# Substitutions in a minibinder against a YdhG-like protein

The target, a YdhG-like domain-containing protein from Bacteroidota: MLNHIEEFYHKQNPTNREILLLLRSLILGLDDHLNEQWKYGVPFFCYNKKMFCYFWIDKKTHAPYIGVVEGGRIDHPLLEKGNRKRMKVLRLNPEEDLPIEGIEEALREALQYY

The starting binder, a 68-residue minibinder: ESLRERIERLLRILRRAIRSKASPPIIEYLIRRINRLMDELAEEMEDYSEHFAYLLPSIIELVMEYEQ

Modelled complex:
């Protein structure tokens, strides 16, 4: 039986699914306290019980992005504030190589506040 | 009333409850209801809509405000 998290990944197009599964493995490997939960309709990554980051798909571009819950506390080139107060987002371009090292760097900076 | 409109209404109620320091059980009930409605919204959408994109940060930031 598939759960909500598994269904989320299964219904993505193949390119996005590959990207998101790669990022899932990266995120879960950053710290033993990180776990994956289904919250508010998306895969959510929590440091124990505290919200850390989540996945979303930009409907306009169909590209995945990472919502970084404490992103407002860090200044990193890959993070965009937009109209948000505390969060920032990391947008991905599926047509280009993923900046894996930069993504990991941004997420490790955010982890310092957990 | 659509799911989106129900969620937006509950967010306004949640915001007011947090800022007026309503009791924790009331606030936590509102959060649970919003979570259930977001699950329903995600299930009903074939594509994740642009409404979802701004609702989710709004929910997260209010919950963070409460947990401070």
């Amino acid at each position: 039986m598939l759960n909500h998290i598994e269904e989320f990944y299964h219904k993505q197009n193949p390119t996005n699914r590959e990207i998101l599964l790669l990022l899932r493995s990266l995120i879960l490997g950053l710290d033993d306290h990180l776990n994956e939960q289904w919250k508010y309709g998306v895969p959510f990554f929590c440091y124990n019980k505290k919200m850390f980051c989540y996945f979303w798909i930009d409907k306009k571009t169909h590209a995945p992005y990472i919502g970084v819950v404490e992103g407002g506390r860090i200044d990193h080139p890959l993070l965009e504030k937009g109209n948000r107060k505390r969060m920032k987002v990391l947008r991905l371009n599926p047509e280009e190589d993923l900046p894996i090292e930069g993504i990991e760097e941004a997420l490790r900076e955010a982890l310092q506040y957990y | 009333e659509s799911l989106r409109e129900r969620i937006e209404r509950l967010l306004r109620i949640l915001r007011r409850a947090i800022r007026s320091k309503a009791s924790p059980p009331i606030i936590e009930y509102l959060i649970r209801r919003i979570n259930r409605l977001m699950d329903e919204l995600a299930e009903e959408m074939e594509d994740y809509s642009e409404h979802f994109a701004y609702l989710l940060p709004s929910i997260i930031e209010l919950v963070m405000e409460y947990e401070q």

The target's site centres on strands bearing Trp38, Val42, Phe44, Met51, Tyr54 and Trp56, flanked by loops holding Tyr40, Gly41, Val69 and the stretch from Arg84 to Met87. The binder meets it with its second and third helices.

All structures and binding changes described here come from computation, and none has been observed experimentally. Each variant is built on and compared with the incumbent, the best design so far. Substituted residues always belong to the binder.

## Valine in place of Ile60

What follows from shortening this third-helix side chain?

The variant is predicted to bind more tightly and becomes the incumbent. Isoleucine touches the target's Phe44, Met51, Tyr54, Val69 and Met87, and valine keeps all but Tyr54, suggesting that the smaller branched group fits this hydrophobic patch more comfortably. Binder Glu50 also gains a salt bridge to target Lys60.

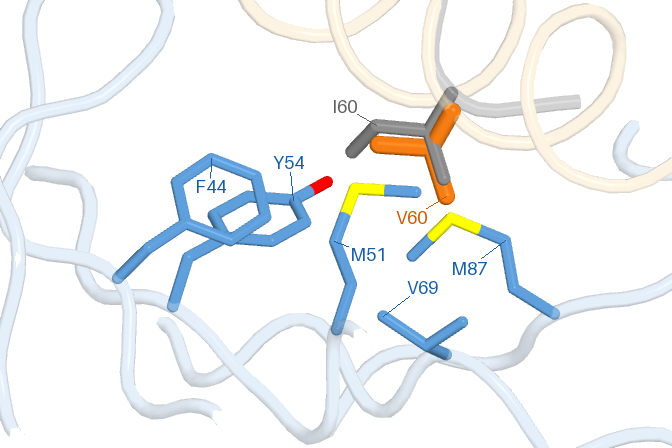
Valine (orange) in place of Ile60 (gray), with the target's Phe44, Met51, Tyr54, Val69 and Met87 in blue. In every panel, a dashed line is a polar contact in that particular model; the text goes by what most predictions agree on, which may be fewer bonds.

## Aspartate in place of both Glu50 and Pro57

How do two aspartates fare in the third helix?

The pair is predicted to be beneficial and is kept. Pro57 rests against the target's Arg84 and Met87, whereas Asp57 forms a salt bridge with Arg84 and a hydrogen bond with Tyr54. Asp50 gives up the bridge to target Lys60 and only grazes Lys59. The new polar bonds may outweigh that loss, though neither substitution is tested alone.

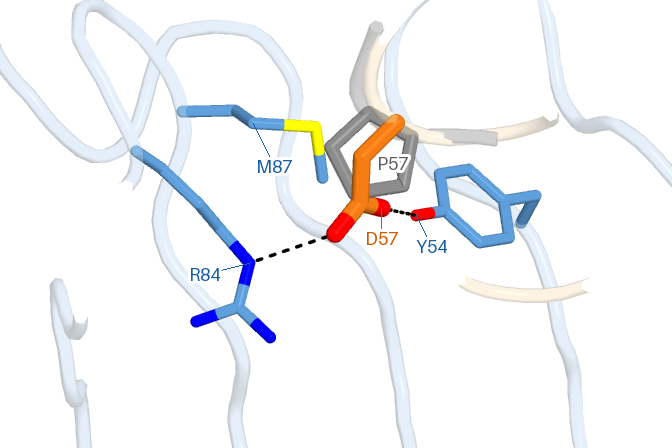
Aspartate in place of Pro57, with target Tyr54, Arg84 and Met87.

## Glycine in place of Asp39, arginine in place of Glu43

What happens when the second helix loses two acids?

Tighter binding is predicted, and both substitutions are carried forward. Glycine forfeits the aspartate's hydrogen bonds to target Trp38 and the Gly41 backbone, while arginine, like the glutamate, merely brushes target His4. Binder Glu61 gains contact with target Arg84, but the contacts offer no clear explanation.

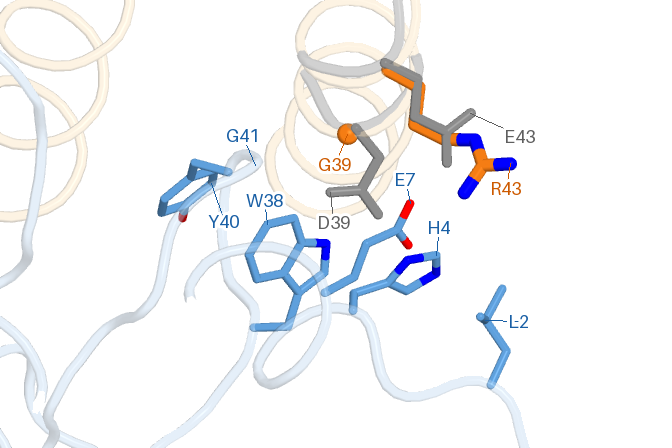
Glycine in place of Asp39 and arginine in place of Glu43, with target His4, Glu7, Trp38, Tyr40 and Gly41.

## Aspartate in place of Asn35, isoleucine in place of Gly39, phenylalanine in place of Leu56

How does the interface respond to a new charge and two larger side chains?

This variant is predicted to bind far more weakly. Asp35 retains the hydrogen bond to the target's Tyr40 backbone, Ile39 reaches target Trp38, and Phe56 adds the target's Phe44 and Trp56 to leucine's partners. However, binder Ala42, Met45 and Tyr48 each lose a contact, so the added bulk may displace its neighbours.

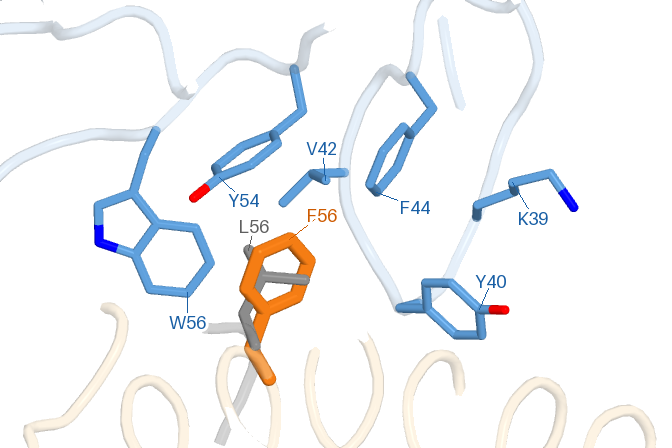
Phenylalanine in place of Leu56, with target Tyr40, Val42, Phe44, Tyr54 and Trp56.

## Tryptophan in place of Tyr48, phenylalanine in place of Leu56, leucine in place of Ile59

What comes of reshaping three hydrophobic contacts?

The combination is predicted to be strongly deleterious, and its position on the target is too uncertain to interpret. In the incumbent, the loop residue Tyr48 hydrogen-bonds to target Gln12 and touches Trp56 and Ile57, while binder Leu56 and Ile59 both meet target Tyr40. Phe56 is shared with the previous variant, making it a suspect without proving its role.

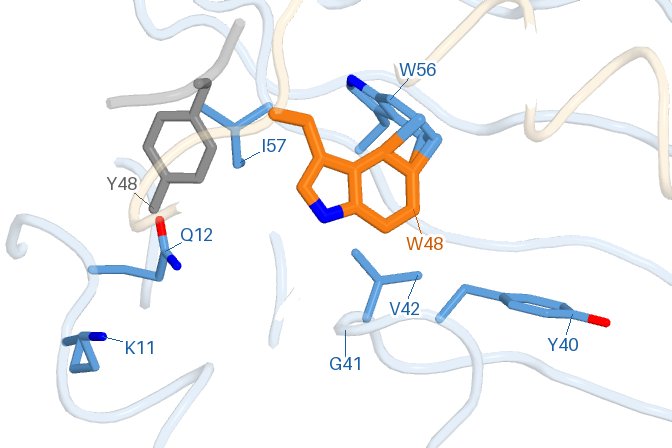
Tryptophan in place of Tyr48, with target Lys11, Gln12, Trp56 and Ile57.

## Arginine in place of Val60, serine in place of Glu67

How do these polar residues suit the third helix?

Much weaker binding is predicted, again without a reliable placement. Glu67 only skims target Met51, but Val60 sits amid the target's Phe44, Met51, Val69 and Met87. A long, charged side chain in that nonpolar patch is the likelier cause.

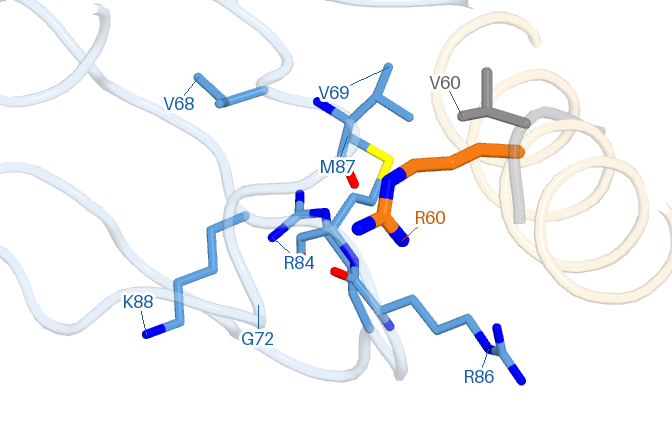
Arginine in place of Val60, laid onto the earlier design's pose, with target Val69, Arg84, Arg86 and Met87.

## Aspartate in place of Gln68

Does an acid at the binder's last position matter?

The substitution is predicted to be neutral, so the incumbent stays. Aspartate turns a glancing contact with target Arg86 into a salt bridge. At a chain end, mobility and competition from water may cancel the benefit.

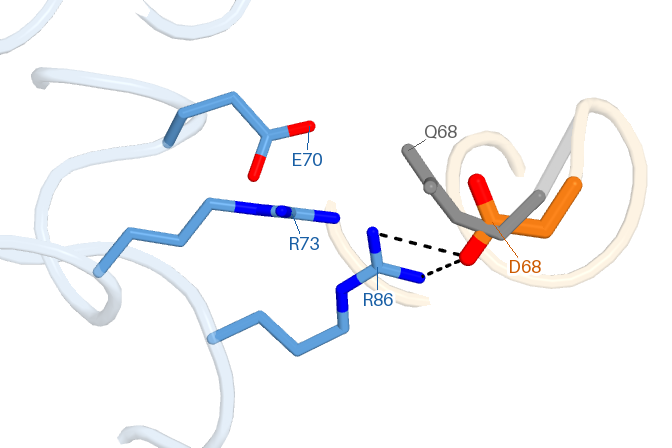
Aspartate in place of Gln68, with target Glu70, Arg73 and Arg86.

## Valine in place of Ala53, asparagine in place of Leu56, glycine in place of Asp57

What is the effect of remodelling this stretch of the third helix?

The variant is predicted to bind much more weakly. Val53 meets target Trp56. Asn56 trades leucine's nonpolar contacts with the target's Tyr40, Val42 and Tyr54 for hydrogen bonds to Tyr54 and the Tyr40 backbone. Gly57 loses the bonds to target Arg84 and Tyr54, and may loosen the helix. Any of the three could contribute.

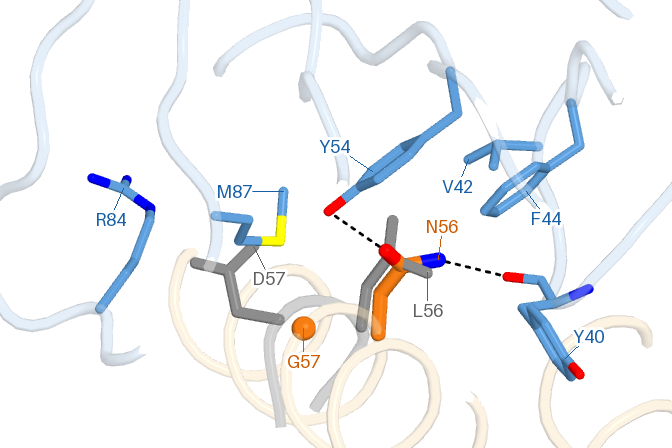
Asparagine in place of Leu56 and glycine in place of Asp57, with target Tyr40, Val42, Tyr54 and Arg84.

## Leucine in place of Met38

Can a branched side chain do this second-helix methionine's job?

Leucine is predicted to be deleterious. Both residues lie against target Tyr40, so the contacts do not explain the difference. Methionine's flexible, unbranched chain may simply fit better.

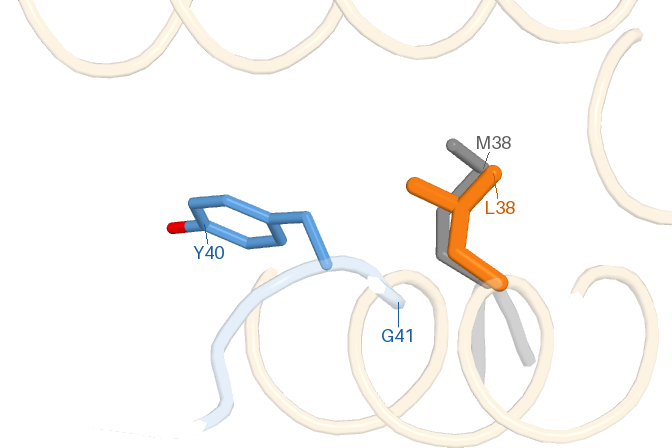
Leucine in place of Met38, with target Tyr40 and Gly41.

## Phenylalanine in place of Met38

What about a ring at the same position?

Here the prediction is for far weaker binding. Phenylalanine keeps target Tyr40 and reaches Trp56, but binder Phe52 and Leu56 both lose target Val42, and Phe52 also loses Gly41. The ring appears to disturb neighbouring packing, again suggesting that shape matters here.

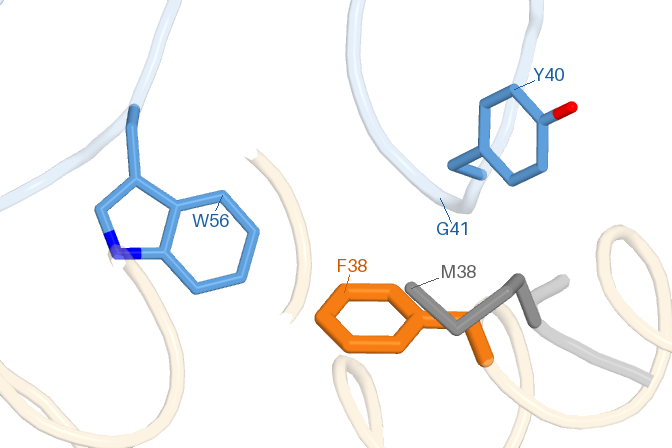
Phenylalanine in place of Met38, with target Tyr40, Gly41 and Trp56.

## Asparagine in place of Ala53

What does an amide do beside the target's Trp56?

The variant is predicted to bind more weakly. Alanine hardly reaches target Trp56 and Tyr65, while asparagine presses against Trp56 and hydrogen-bonds to it. Farther along, binder Val60 loses target Met51, and binder Glu61 loses target Arg84 and its bond to the Lys85 backbone. The larger residue may shift the helix.

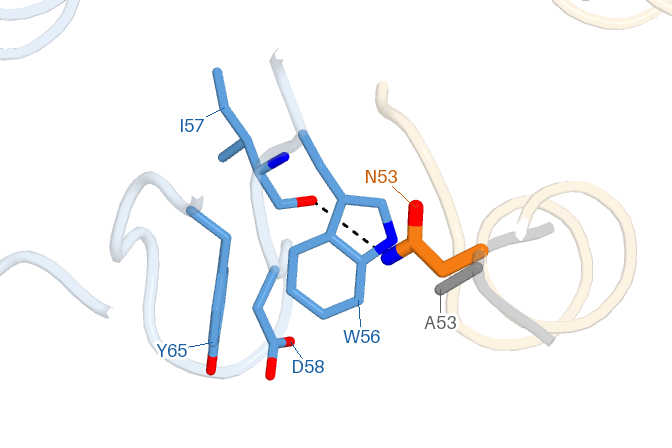
Asparagine in place of Ala53, with target Trp56, Ile57, Asp58 and Tyr65.

## Threonine in place of Ala42, proline in place of Tyr48

How do changes to the second helix and the following loop combine?

Together they are predicted to be neutral and are not adopted. Alanine touches only target Gly41, while threonine adds Trp38, Trp56 and hydrogen bonds to Lys11 and the Gly41 backbone. Proline loses the bond to target Gln12 but gains Lys59, and binder Leu56 loses target Tyr40. Gains and losses may balance.

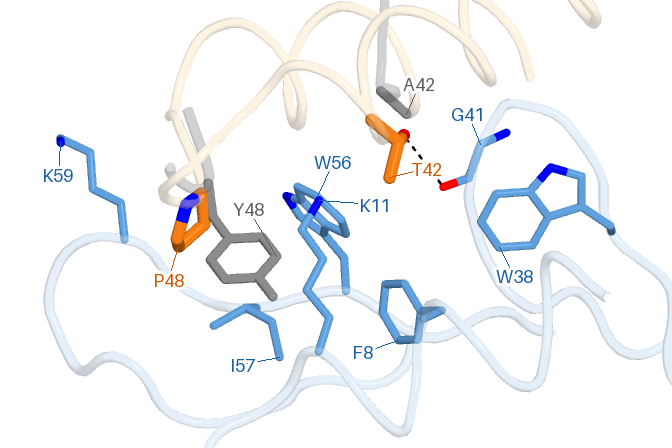
Proline in place of Tyr48 and threonine in place of Ala42, with target Lys11, Trp38, Gly41, Trp56, Ile57 and Lys59.

## Glutamine in place of Arg6, proline in place of Tyr48, threonine in place of Ser58

How does the loop proline fare in different company?

This variant is predicted to bind more tightly and becomes the incumbent. Pro48 lies against target Ile57 and Lys59, giving up tyrosine's contacts with Gln12 and Trp56. Binder Asp50 now meets target Lys59, and binder Gln68 hydrogen-bonds to target Arg86. Positions 6 and 58 make no lasting target contact. Proline may stiffen the loop, but cannot be credited alone.

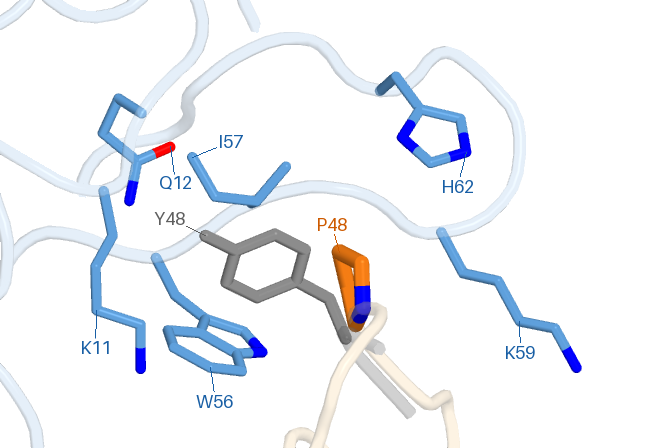
Proline in place of Tyr48, with target Gln12, Trp56, Ile57, Lys59 and His62.

## Alanine in place of Gly39, arginine in place of Asp50, tryptophan in place of Asp57

What results from replacing both aspartates along with the glycine?

A large loss of binding is predicted. Ala39, like glycine, only grazes the target. Arg50 loses contact with target Lys59, possibly through charge repulsion. Trp57 leans on the target's Arg84 and Met87 but gives up the salt bridge and the hydrogen bond to Tyr54. Acids probably suit these basic surroundings better.

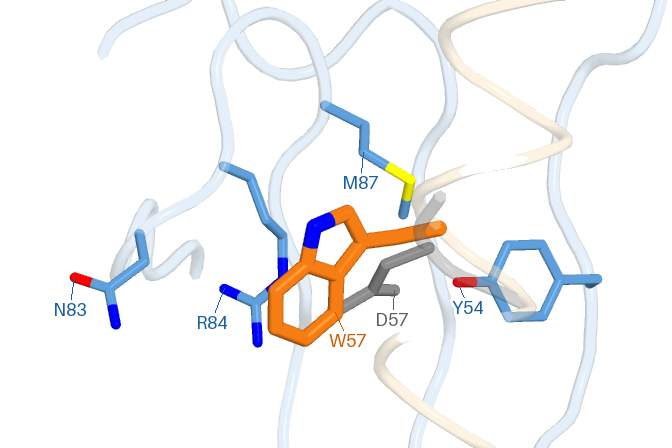
Tryptophan in place of Asp57, with target Tyr54, Arg84 and Met87.

## Tryptophan in place of Asp57, threonine in place of Glu61

What changes when these two residues facing the target's Arg84 loop become uncharged?

The pair is predicted to be strongly deleterious. Trp57 touches target Lys85 and Met87, again without aspartate's polar bonds. Glu61 hydrogen-bonds to the backbone of target Lys85, Arg86 and Met87, whereas threonine scarcely reaches Met87. Losing both polar attachments plausibly loosens the hold on this loop.

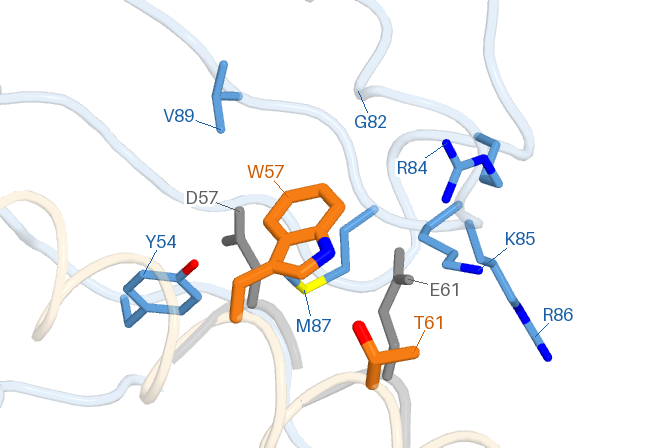
Threonine in place of Glu61 and tryptophan in place of Asp57, with target Tyr54, Arg84, Lys85, Arg86 and Met87.

## Threonine in place of Ala42, glutamine in place of Leu55

What does Thr42 do when paired with a third-helix glutamine?

The combination is predicted to be beneficial and is carried forward. Thr42 keeps alanine's contact with target Gly41, hydrogen-bonds to that residue's backbone, and touches Trp56. Its own backbone bonds to target Lys11. Binder Pro48 and Leu56 also gain target Trp56. Position 55 has no persistent target contact, but since Thr42 earlier belonged to a neutral pair, Gln55 or the changed background may matter.

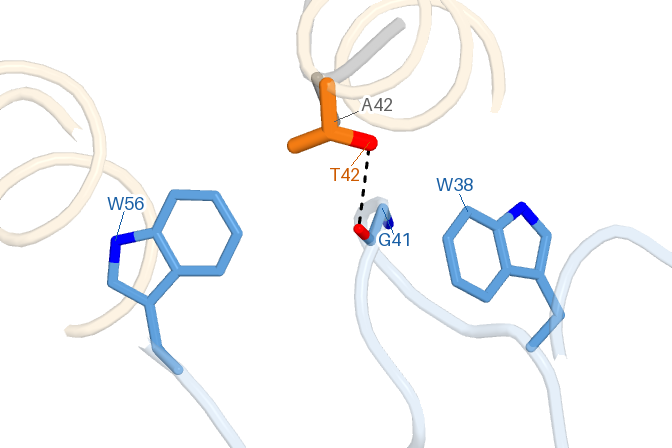
Threonine in place of Ala42, with target Trp38, Gly41 and Trp56.

## Aspartate in place of Asn35, glutamate in place of Asp50

How sensitive are these two polar positions?

Binding is predicted to be essentially unchanged, and the incumbent stands. Asp35 preserves the contact and backbone hydrogen bond with target Tyr40, and Glu50 still meets target Lys59. This suggests that Asp35 is not the main problem in its earlier combination with Ile39 and Phe56.

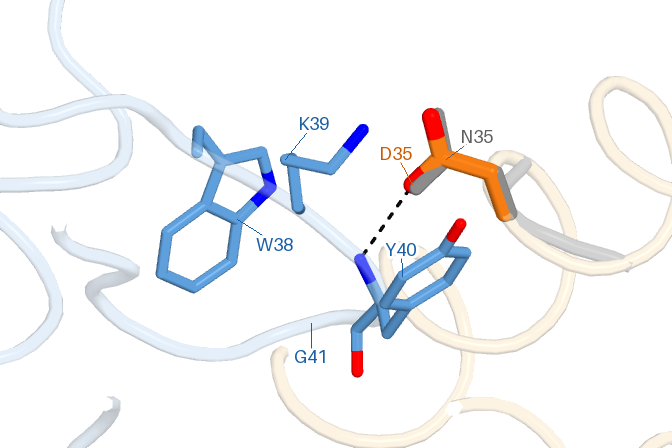
Aspartate in place of Asn35, with target Trp38, Lys39, Tyr40 and Gly41.

## Valine in place of Ala53

How does valine behave here on its own?

It is predicted to be deleterious. Valine only brushes the target's Trp56, Tyr65 and Arg84. Binder Arg43 gains a salt bridge to target Glu7, but binder Asp50, Leu56 and Val60 lose target Lys59, Trp56 and Tyr54, respectively. As with asparagine, a larger residue seems to unsettle the helix.

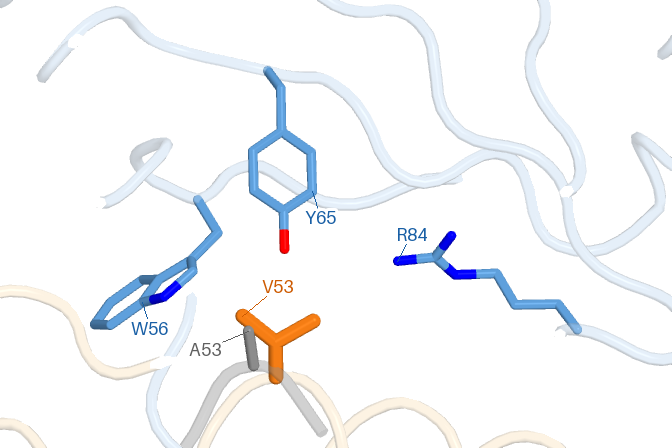
Valine in place of Ala53, with target Trp56, Tyr65 and Arg84.

## Tyrosine in place of Phe52, leucine in place of Glu61, arginine in place of Gln68

What do these substitutions along the binder's final stretch bring?

The variant is predicted to bind far more weakly. Tyr52 gains a hydrogen bond to the target's Tyr40 backbone but loses Val42. Leu61 touches target Arg86 without glutamate's backbone bonds, and Arg68 loses contact with that same arginine. The loss at position 61 echoes the threonine variant, though neither isolates it.

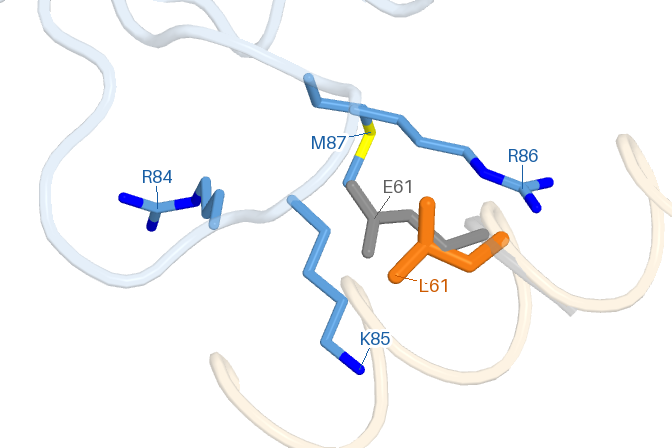
Leucine in place of Glu61, with target Arg84, Lys85, Arg86 and Met87.

## The resulting design and the target's preferences

The best design is the variant that introduces Thr42 with Gln55: ESLREQIERLLRILRRAIRSKASPPIIEYLIRRINRLMGELTREMEDPSDHFAYQLDTIVELVMEYEQ

It also carries Gln6, Gly39, Arg43, Pro48, Asp50, Asp57, Thr58 and Val60. It is predicted to bind far more tightly than the starting binder, with a confidently modelled interface.

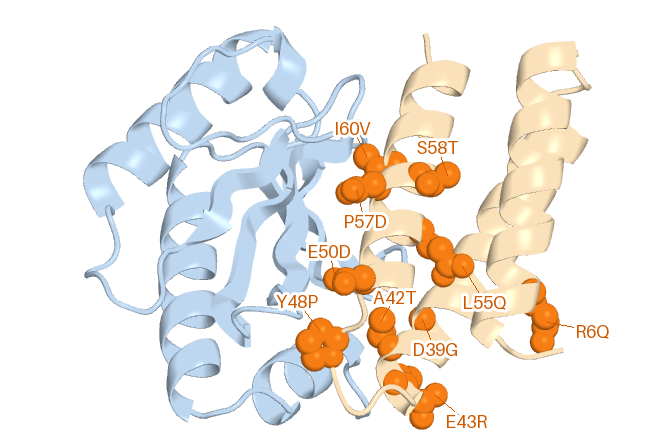
The final complex, with the target pale blue, the binder pale orange and side chains that differ from the start as orange spheres.

The predictions favor closely fitted nonpolar side chains at the centre: methionine at binder position 38 against target Tyr40, Phe52 and Leu56 over the target's Val42 and Trp56, and valine at 60 in the patch around target Phe44 and Met87. Position 53 does best as a small alanine.

Around that centre, they favor Asp57 for the target's Tyr54 and Arg84, and Glu61 for the backbone from target Lys85 to Met87, although this evidence comes from combined substitutions. Position 35 appears to accept asparagine or aspartate, and position 50 either acid. Gly39, Thr42 and Pro48 help only as far as their combinations show.

The predictions argue against leucine or phenylalanine at 38, larger residues at 53 and, less directly, a ring or amide at 56, arginine at 60, and removal of the acids at 57 and 61. An added contact is of little value if it disturbs those already in place.